User: The target is a bacterial DUF3791 domain-containing protein: MNIDTVDFITYCIGNLSRKLNLCPKEVYHRLKSSGILSGYIIPSYDVLHTFGKDYLVEDLIDYMKEKGVIG
The starting binder is a nanobody: QVQLVESGGGMVQPGGSLRLSCAASGFTVRALYMSWVRRAPGKGPEWVSVILGRSGGTSYADSVEGRFTISRDNAKNTLYLQMNSLKPEDTALYYCARFDEDEGGGTSIYWGQGTQVTVSS

Computed backbone of the complex, before any changes:
């Protein structure tokens, strides 16, 4: 996994942490346990990094809700 | 079984417009996102535009922003690309792509066959 993808993961976790009021470690665990990190975020870097913050965060929150890892 | 079929390509003069369609069939789950990718003669694939499956958020390559509009009709399971103010550098084979979550929780990308767009005077 290259450095640009690592930076993107950190960006996603940081924005989700602020929006959901969860610490970054907890956000990471929920993204990992739901399969969103390995199945969506990582393989889709080339696409997802092009979106503005609000669209990306809304999409990830909706996906986390669908997976049942947030309310 | 699963299939993406592009249509709407053709020849057009600079400044003209075209509307591409991508009809999807055989899919049982919602796409995580759908996109248009183009391949110009002698070049590698270039991402053009994406629409997110949940939010409907859109994104465009700098070279097409303001000229192209991606949209979808979920009832028809069809993706569109409205291309305005076309330039010779837009000449390419345009592919529809769809990124899905499968039943086991894994993810897969599916491609159409492409539709040719040629912009020349």
How does it sit on the target?

Advisor: With residues numbered sequentially along each chain, the binder's Leu32, Tyr33 and Phe99 gather around target Tyr40, while its Trp47, Val50, Leu52 and Ser59 cover a patch including target Val47, Thr50, Phe51 and Tyr55. Binder Arg30 and Arg54 form salt bridges with target Glu66, and binder Glu101 pairs with target Lys67. All structures and outcomes here come from computation, not experiment.

User: What does the first trial, Met34→Glu/Ser55→Arg, do to the binder?

Advisor: It scores above the start and becomes the baseline. In CDR2, Ser55 only grazes the target, whereas Arg55 lies against target Tyr55 and Glu58 and forms salt bridges with Glu58 and Asp62. A long, positive side chain plausibly suits this acidic patch. Position 34 makes no lasting contact in either form, though its contribution cannot be separated out.

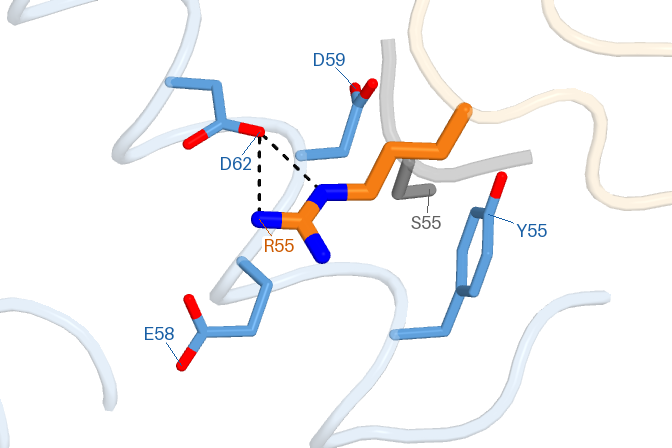
Ser55→Arg, with the old side chain gray, the new one orange, and target Tyr55, Glu58, Asp59 and Asp62 blue. Here and below, any dashes link polar atoms that lie close in one sampled model; some don't hold up in repeat predictions, and the text doesn't count them.

User: What about Ile109→Arg in CDR3?

Advisor: This substitution is predicted to boost binding and is carried forward. Ile109 has no stable contact, but arginine donates a hydrogen bond to the backbone of target Pro43, the likely source of the gain.

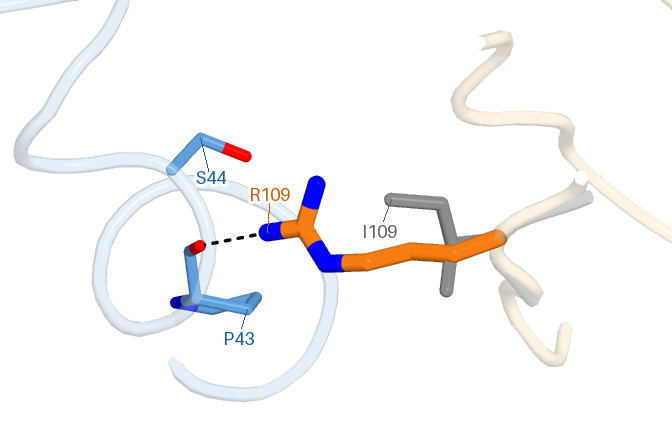
Ile109→Arg beside target Pro43 and Ser44.

User: And Tyr33→Phe/Ser59→Gly?

Advisor: The pair scores far below the baseline and is dropped. Binder Tyr33 hydrogen-bonds to target Ser44 while resting on Tyr40 and Val47, and binder Ser59 bonds to target Thr50 and touches Phe51. Both substitutions remove a hydroxyl, which may explain the loss, but the variant cannot be placed reliably on the target.

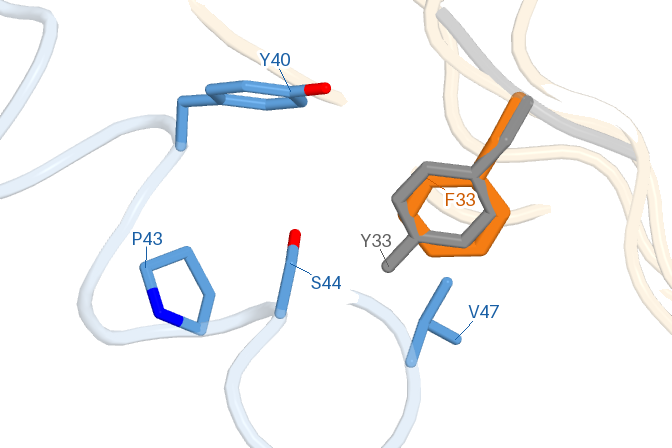
Tyr33→Phe with target Tyr40, Pro43, Ser44 and Val47.

User: How does Gly57→Phe fare?

Advisor: It scores about level with the baseline, so glycine stays. The ring meets target Phe51, Tyr55 and Glu58, but glycine's backbone hydrogen bond to Tyr55 goes, and binder Leu52 and Arg55 stop packing against that tyrosine. The gains and losses may cancel.

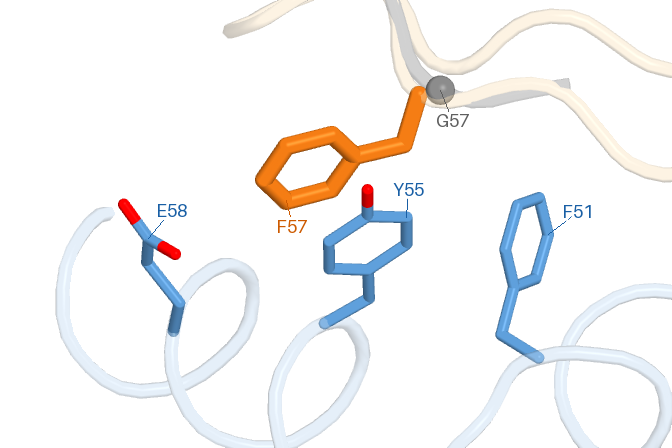
Gly57→Phe near target Phe51, Tyr55 and Glu58.

User: What happens with Arg55→Trp/Gly56→Ile?

Advisor: Together they are predicted to diminish binding, and neither is kept. Trp55 finds no lasting contact, giving up the salt bridges to target Glu58 and Asp62. Ile56 leans on target Tyr55, Glu58 and Asp59 in place of glycine's backbone hydrogen bond to Tyr55. Nonpolar bulk seems a poor exchange for those polar links.

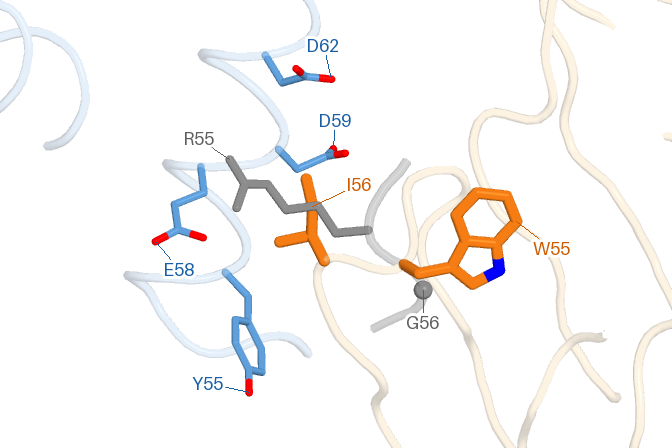
Arg55→Trp/Gly56→Ile with target Tyr55, Glu58, Asp59 and Asp62.

User: And Thr58→Ile/Asp100→Ser?

Advisor: This trial scores above the baseline, and both substitutions are kept. The contacts do not explain why: binder position 58 only brushes target Phe51 before and after, and position 100 has no stable contact either way.

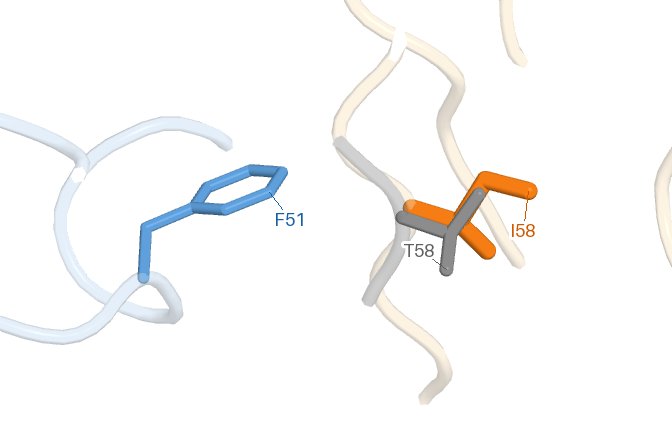
Thr58→Ile next to target Phe51.

User: What does Gly57→Trp/Thr107→Asn do?

Advisor: It scores below the new baseline and is set aside. Trp57 rests on target Tyr55 and Glu58, but the backbone hydrogen bonds from binder positions 55 and 57 to Tyr55 disappear. In CDR3, Asn107 retains threonine's bond to the backbone of target Gly39 without its packing. Either change could be responsible.

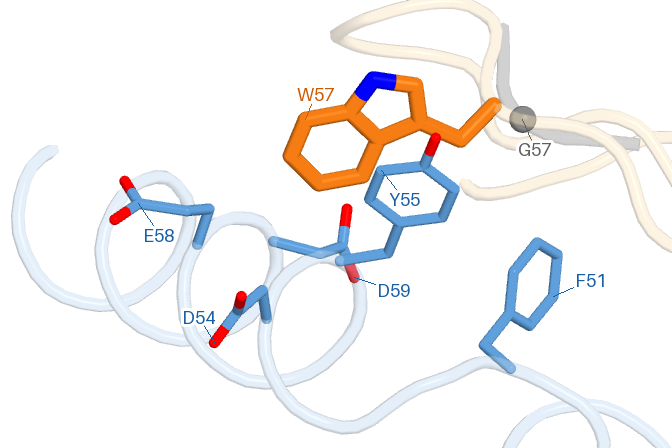
Gly57→Trp near target Phe51, Tyr55 and Glu58.

User: How about Leu32→Ser in CDR1?

Advisor: It is predicted to diminish binding greatly, so leucine remains. Leu32 lies against target Tyr40 and Tyr63, and with serine no dependable binding arrangement emerges. A small polar side chain probably cannot replace the hydrophobic contact with those rings.

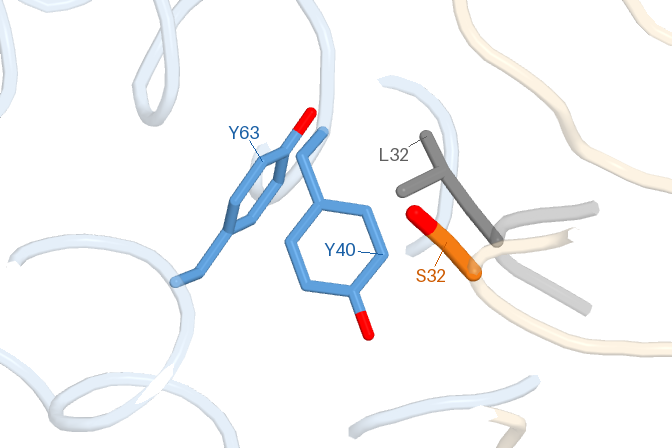
Leu32→Ser with target Tyr40 and Tyr63.

User: What comes of Gly56→Asn/Arg109→Lys?

Advisor: The design scores below the baseline and is not adopted. Asn56 loses glycine's backbone hydrogen bond to target Tyr55, Lys109 loses arginine's bond to target Pro43, and neither settles on a new partner. Lysine preserves the charge, so the Pro43 contact seems to depend on arginine's reach or shape.

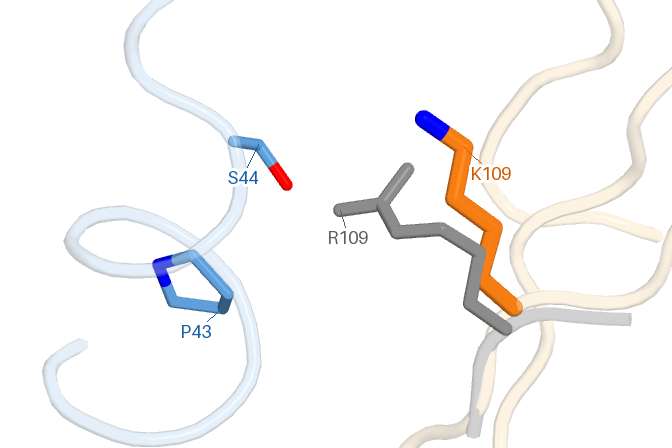
Arg109→Lys beside target Pro43 and Ser44.

User: And Arg55→Leu/Arg109→Leu?

Advisor: These are predicted to diminish binding, and both arginines stay. Leu55 touches target Glu58 and Asp62 but cannot form salt bridges with them, while Leu109 has no side-chain donor for target Pro43. Backbone bonds to target Tyr55 also go. Covering the acidic patch may be no substitute for pairing with its charges.

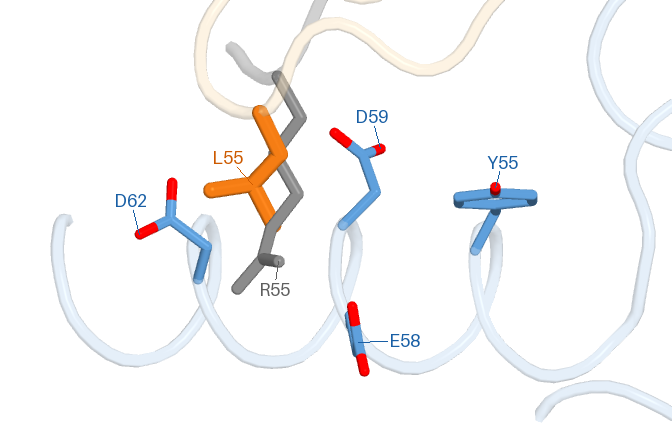
Arg55→Leu with target Tyr55, Glu58, Asp59 and Asp62.

User: What about Arg55→Asn/Gly57→Met?

Advisor: It scores below the baseline, which stands. The shorter, neutral Asn55 merely skims target Asp59 and loses arginine's salt bridges. Met57 lies against target Tyr55 instead of bonding to it through the backbone. The missing polar contacts are a likely cause.

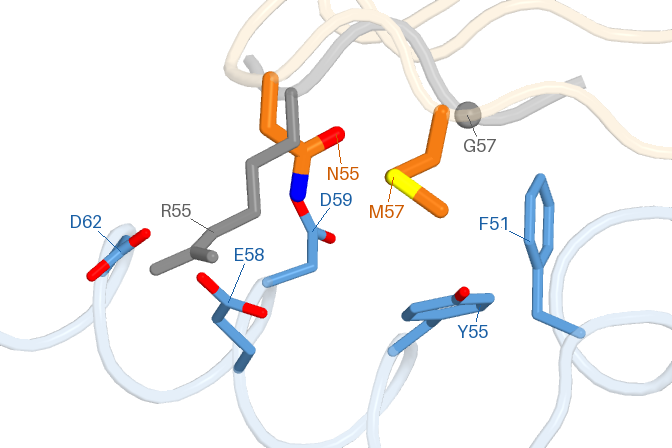
Arg55→Asn/Gly57→Met near target Tyr55, Glu58, Asp59 and Asp62.

User: How does Arg30→Glu/Arg54→Gln turn out?

Advisor: It is predicted to diminish binding sharply and is discarded. In the baseline both arginines pair with target Glu66, and Arg54 also bridges to target Asp59 and lies along Asp62 and Tyr63. Neither replacement holds a contact. Removing positive charge and adding a carboxylate probably suits this acidic helix poorly.

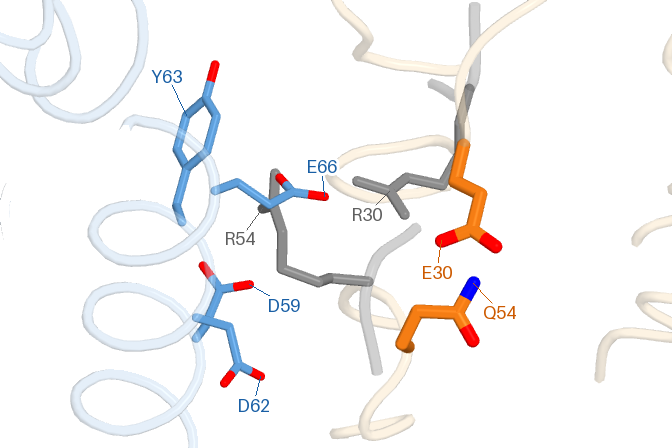
Arg30→Glu/Arg54→Gln with target Asp59, Asp62, Tyr63 and Glu66.

User: And Val50→Ile/Arg109→Tyr?

Advisor: This pair scores below the baseline and is left behind. Ile50 touches target Val47 and Phe51, as valine does. Tyr109 gives up the bond to target Pro43 and only grazes Val47, while binder Leu52 and Arg55 lose their hold on target Tyr55. Those losses may matter, but the trial does not separate the substitutions.

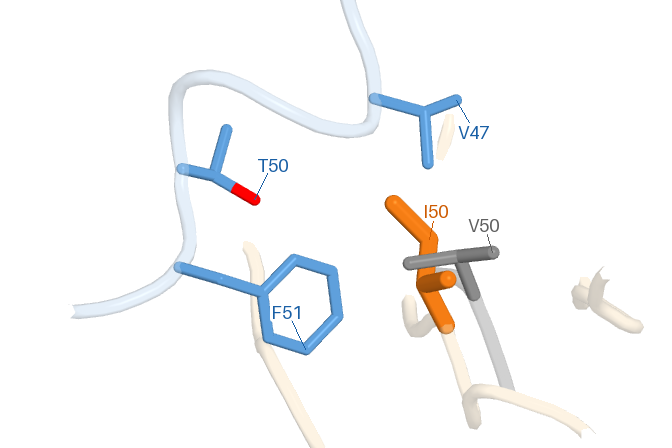
Val50→Ile beside target Val47, Thr50 and Phe51.

User: What does Ser59→Trp/Glu101→Met do?

Advisor: It scores far below the baseline and is dropped, with no reliable model of the complex. Ser59 hydrogen-bonds to target Thr50, and Glu101 bonds to target Tyr63 and pairs with Lys67. Methionine lacks the charge for that pairing, and tryptophan may be too large for serine's place.

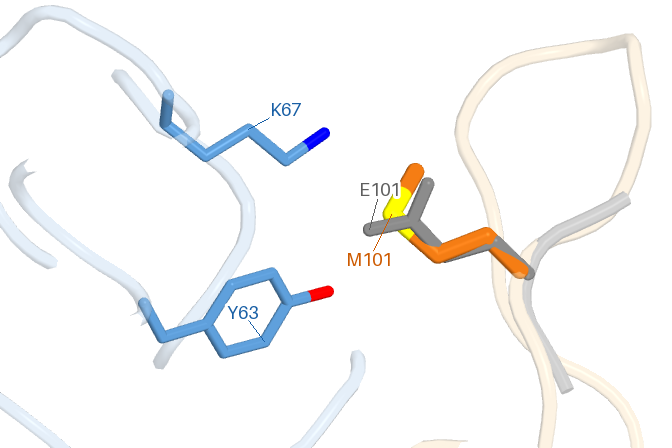
Glu101→Met with target Tyr63 and Lys67.

User: What about Arg55→Ser/Ser100→Asp?

Advisor: Restoring these starting residues is predicted to diminish binding greatly, so the baseline holds. Ser55 only brushes target Tyr55 and loses the salt bridges to Glu58 and Asp62, and binder Gly57 loses its bond to Tyr55. Position 100 still has no stable contact, although extra negative charge might be unfavorable near this acidic surface.

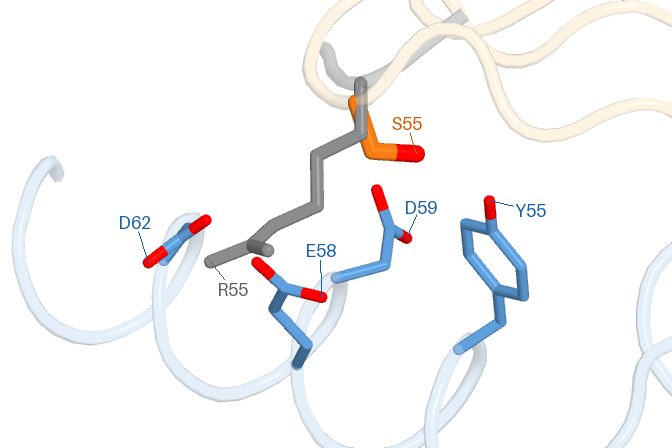
Arg55→Ser near target Tyr55, Glu58, Asp59 and Asp62.

User: And Tyr33→His/Arg54→Trp?

Advisor: The result scores below the baseline and is not kept. His33 still bonds to target Ser44 and touches Val47, but leaves Tyr40. Trp54 covers target Asp62, Tyr63 and Glu66 without arginine's salt bridges, and binder Arg30 loses its bridge to Glu66 too. Each replacement seems to do only part of the original job.

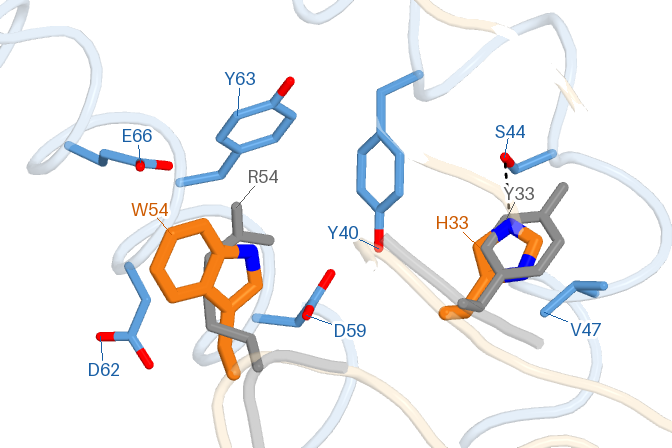
Tyr33→His/Arg54→Trp with target Tyr40, Ser44, Val47, Asp62, Tyr63 and Glu66.

User: How does Leu52→Tyr fare in CDR2?

Advisor: It scores far below the baseline, so leucine stays. Both side chains contact target Leu48 and Phe51, but tyrosine meets Asp59 instead of Tyr55, and binder Arg55 loses its backbone bond to target Tyr55. The larger, more polar ring may fit poorly, though these modest shifts do not fully explain so large a drop.

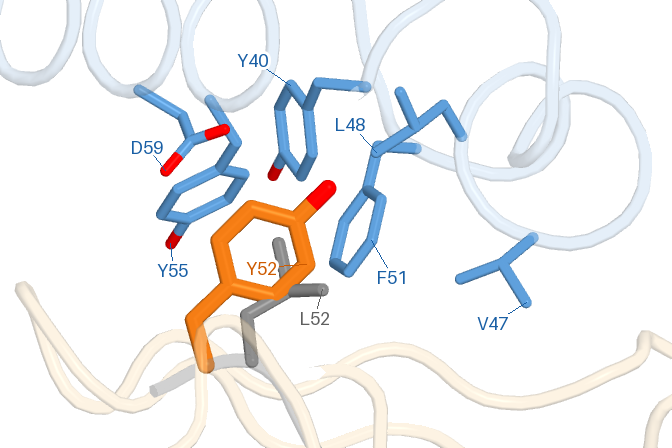
Leu52→Tyr among target Leu48, Phe51, Tyr55 and Asp59.

User: What happens with Leu32→Tyr/Tyr33→Phe?

Advisor: The pair is predicted to diminish binding steeply and is rejected. Tyr32 keeps leucine's contacts with target Tyr40 and Tyr63, but Phe33 retains only Val47, losing Tyr40 and the hydrogen bond to Ser44. Binder Glu101 also lets go of target Tyr63, perhaps crowded by Tyr32. A new salt bridge from binder Arg109 to target Asp46 apparently cannot compensate.

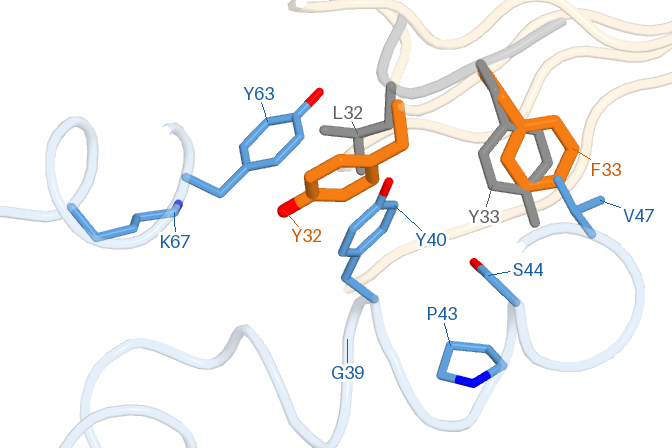
Leu32→Tyr/Tyr33→Phe with target Tyr40, Ser44, Val47 and Tyr63.

User: Which design is best overall?

Advisor: The one carrying Met34→Glu/Ser55→Arg/Thr58→Ile/Asp100→Ser/Ile109→Arg scores far above the start and has a confidently predicted interface.
Its sequence is: QVQLVESGGGMVQPGGSLRLSCAASGFTVRALYESWVRRAPGKGPEWVSVILGRRGGISYADSVEGRFTISRDNAKNTLYLQMNSLKPEDTALYYCARFSEDEGGGTSRYWGQGTQVTVSS

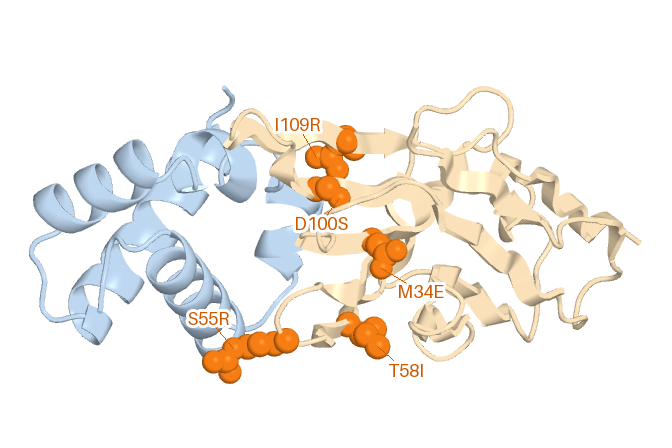
The final complex, with the target pale blue, the binder pale orange and side chains that differ from the start as orange spheres.

User: What does this target want from a binder?

Advisor: The predictions favor arginines at binder positions 30, 54 and 55, facing the target's acidic Glu58, Asp59, Asp62 and Glu66, and another at 109 to reach the backbone of target Pro43. They favor leucine at 32 against target Tyr40 and Tyr63, and at 52 against target Leu48, Phe51 and Tyr55. Around these, binder Tyr33 and Ser59 offer hydrogen bonds to target Ser44 and Thr50, binder Glu101 engages target Tyr63 and Lys67, and glycines at 56 and 57 bond through their backbones to target Tyr55.

The clearest things to avoid are serine at 32 and tyrosine at 52, each very costly on its own in the predictions. Designs that strip the interface of its charges or hydroxyls also score lower, although that evidence comes from paired substitutions, and added bulk at 56 or 57 brings no predicted gain.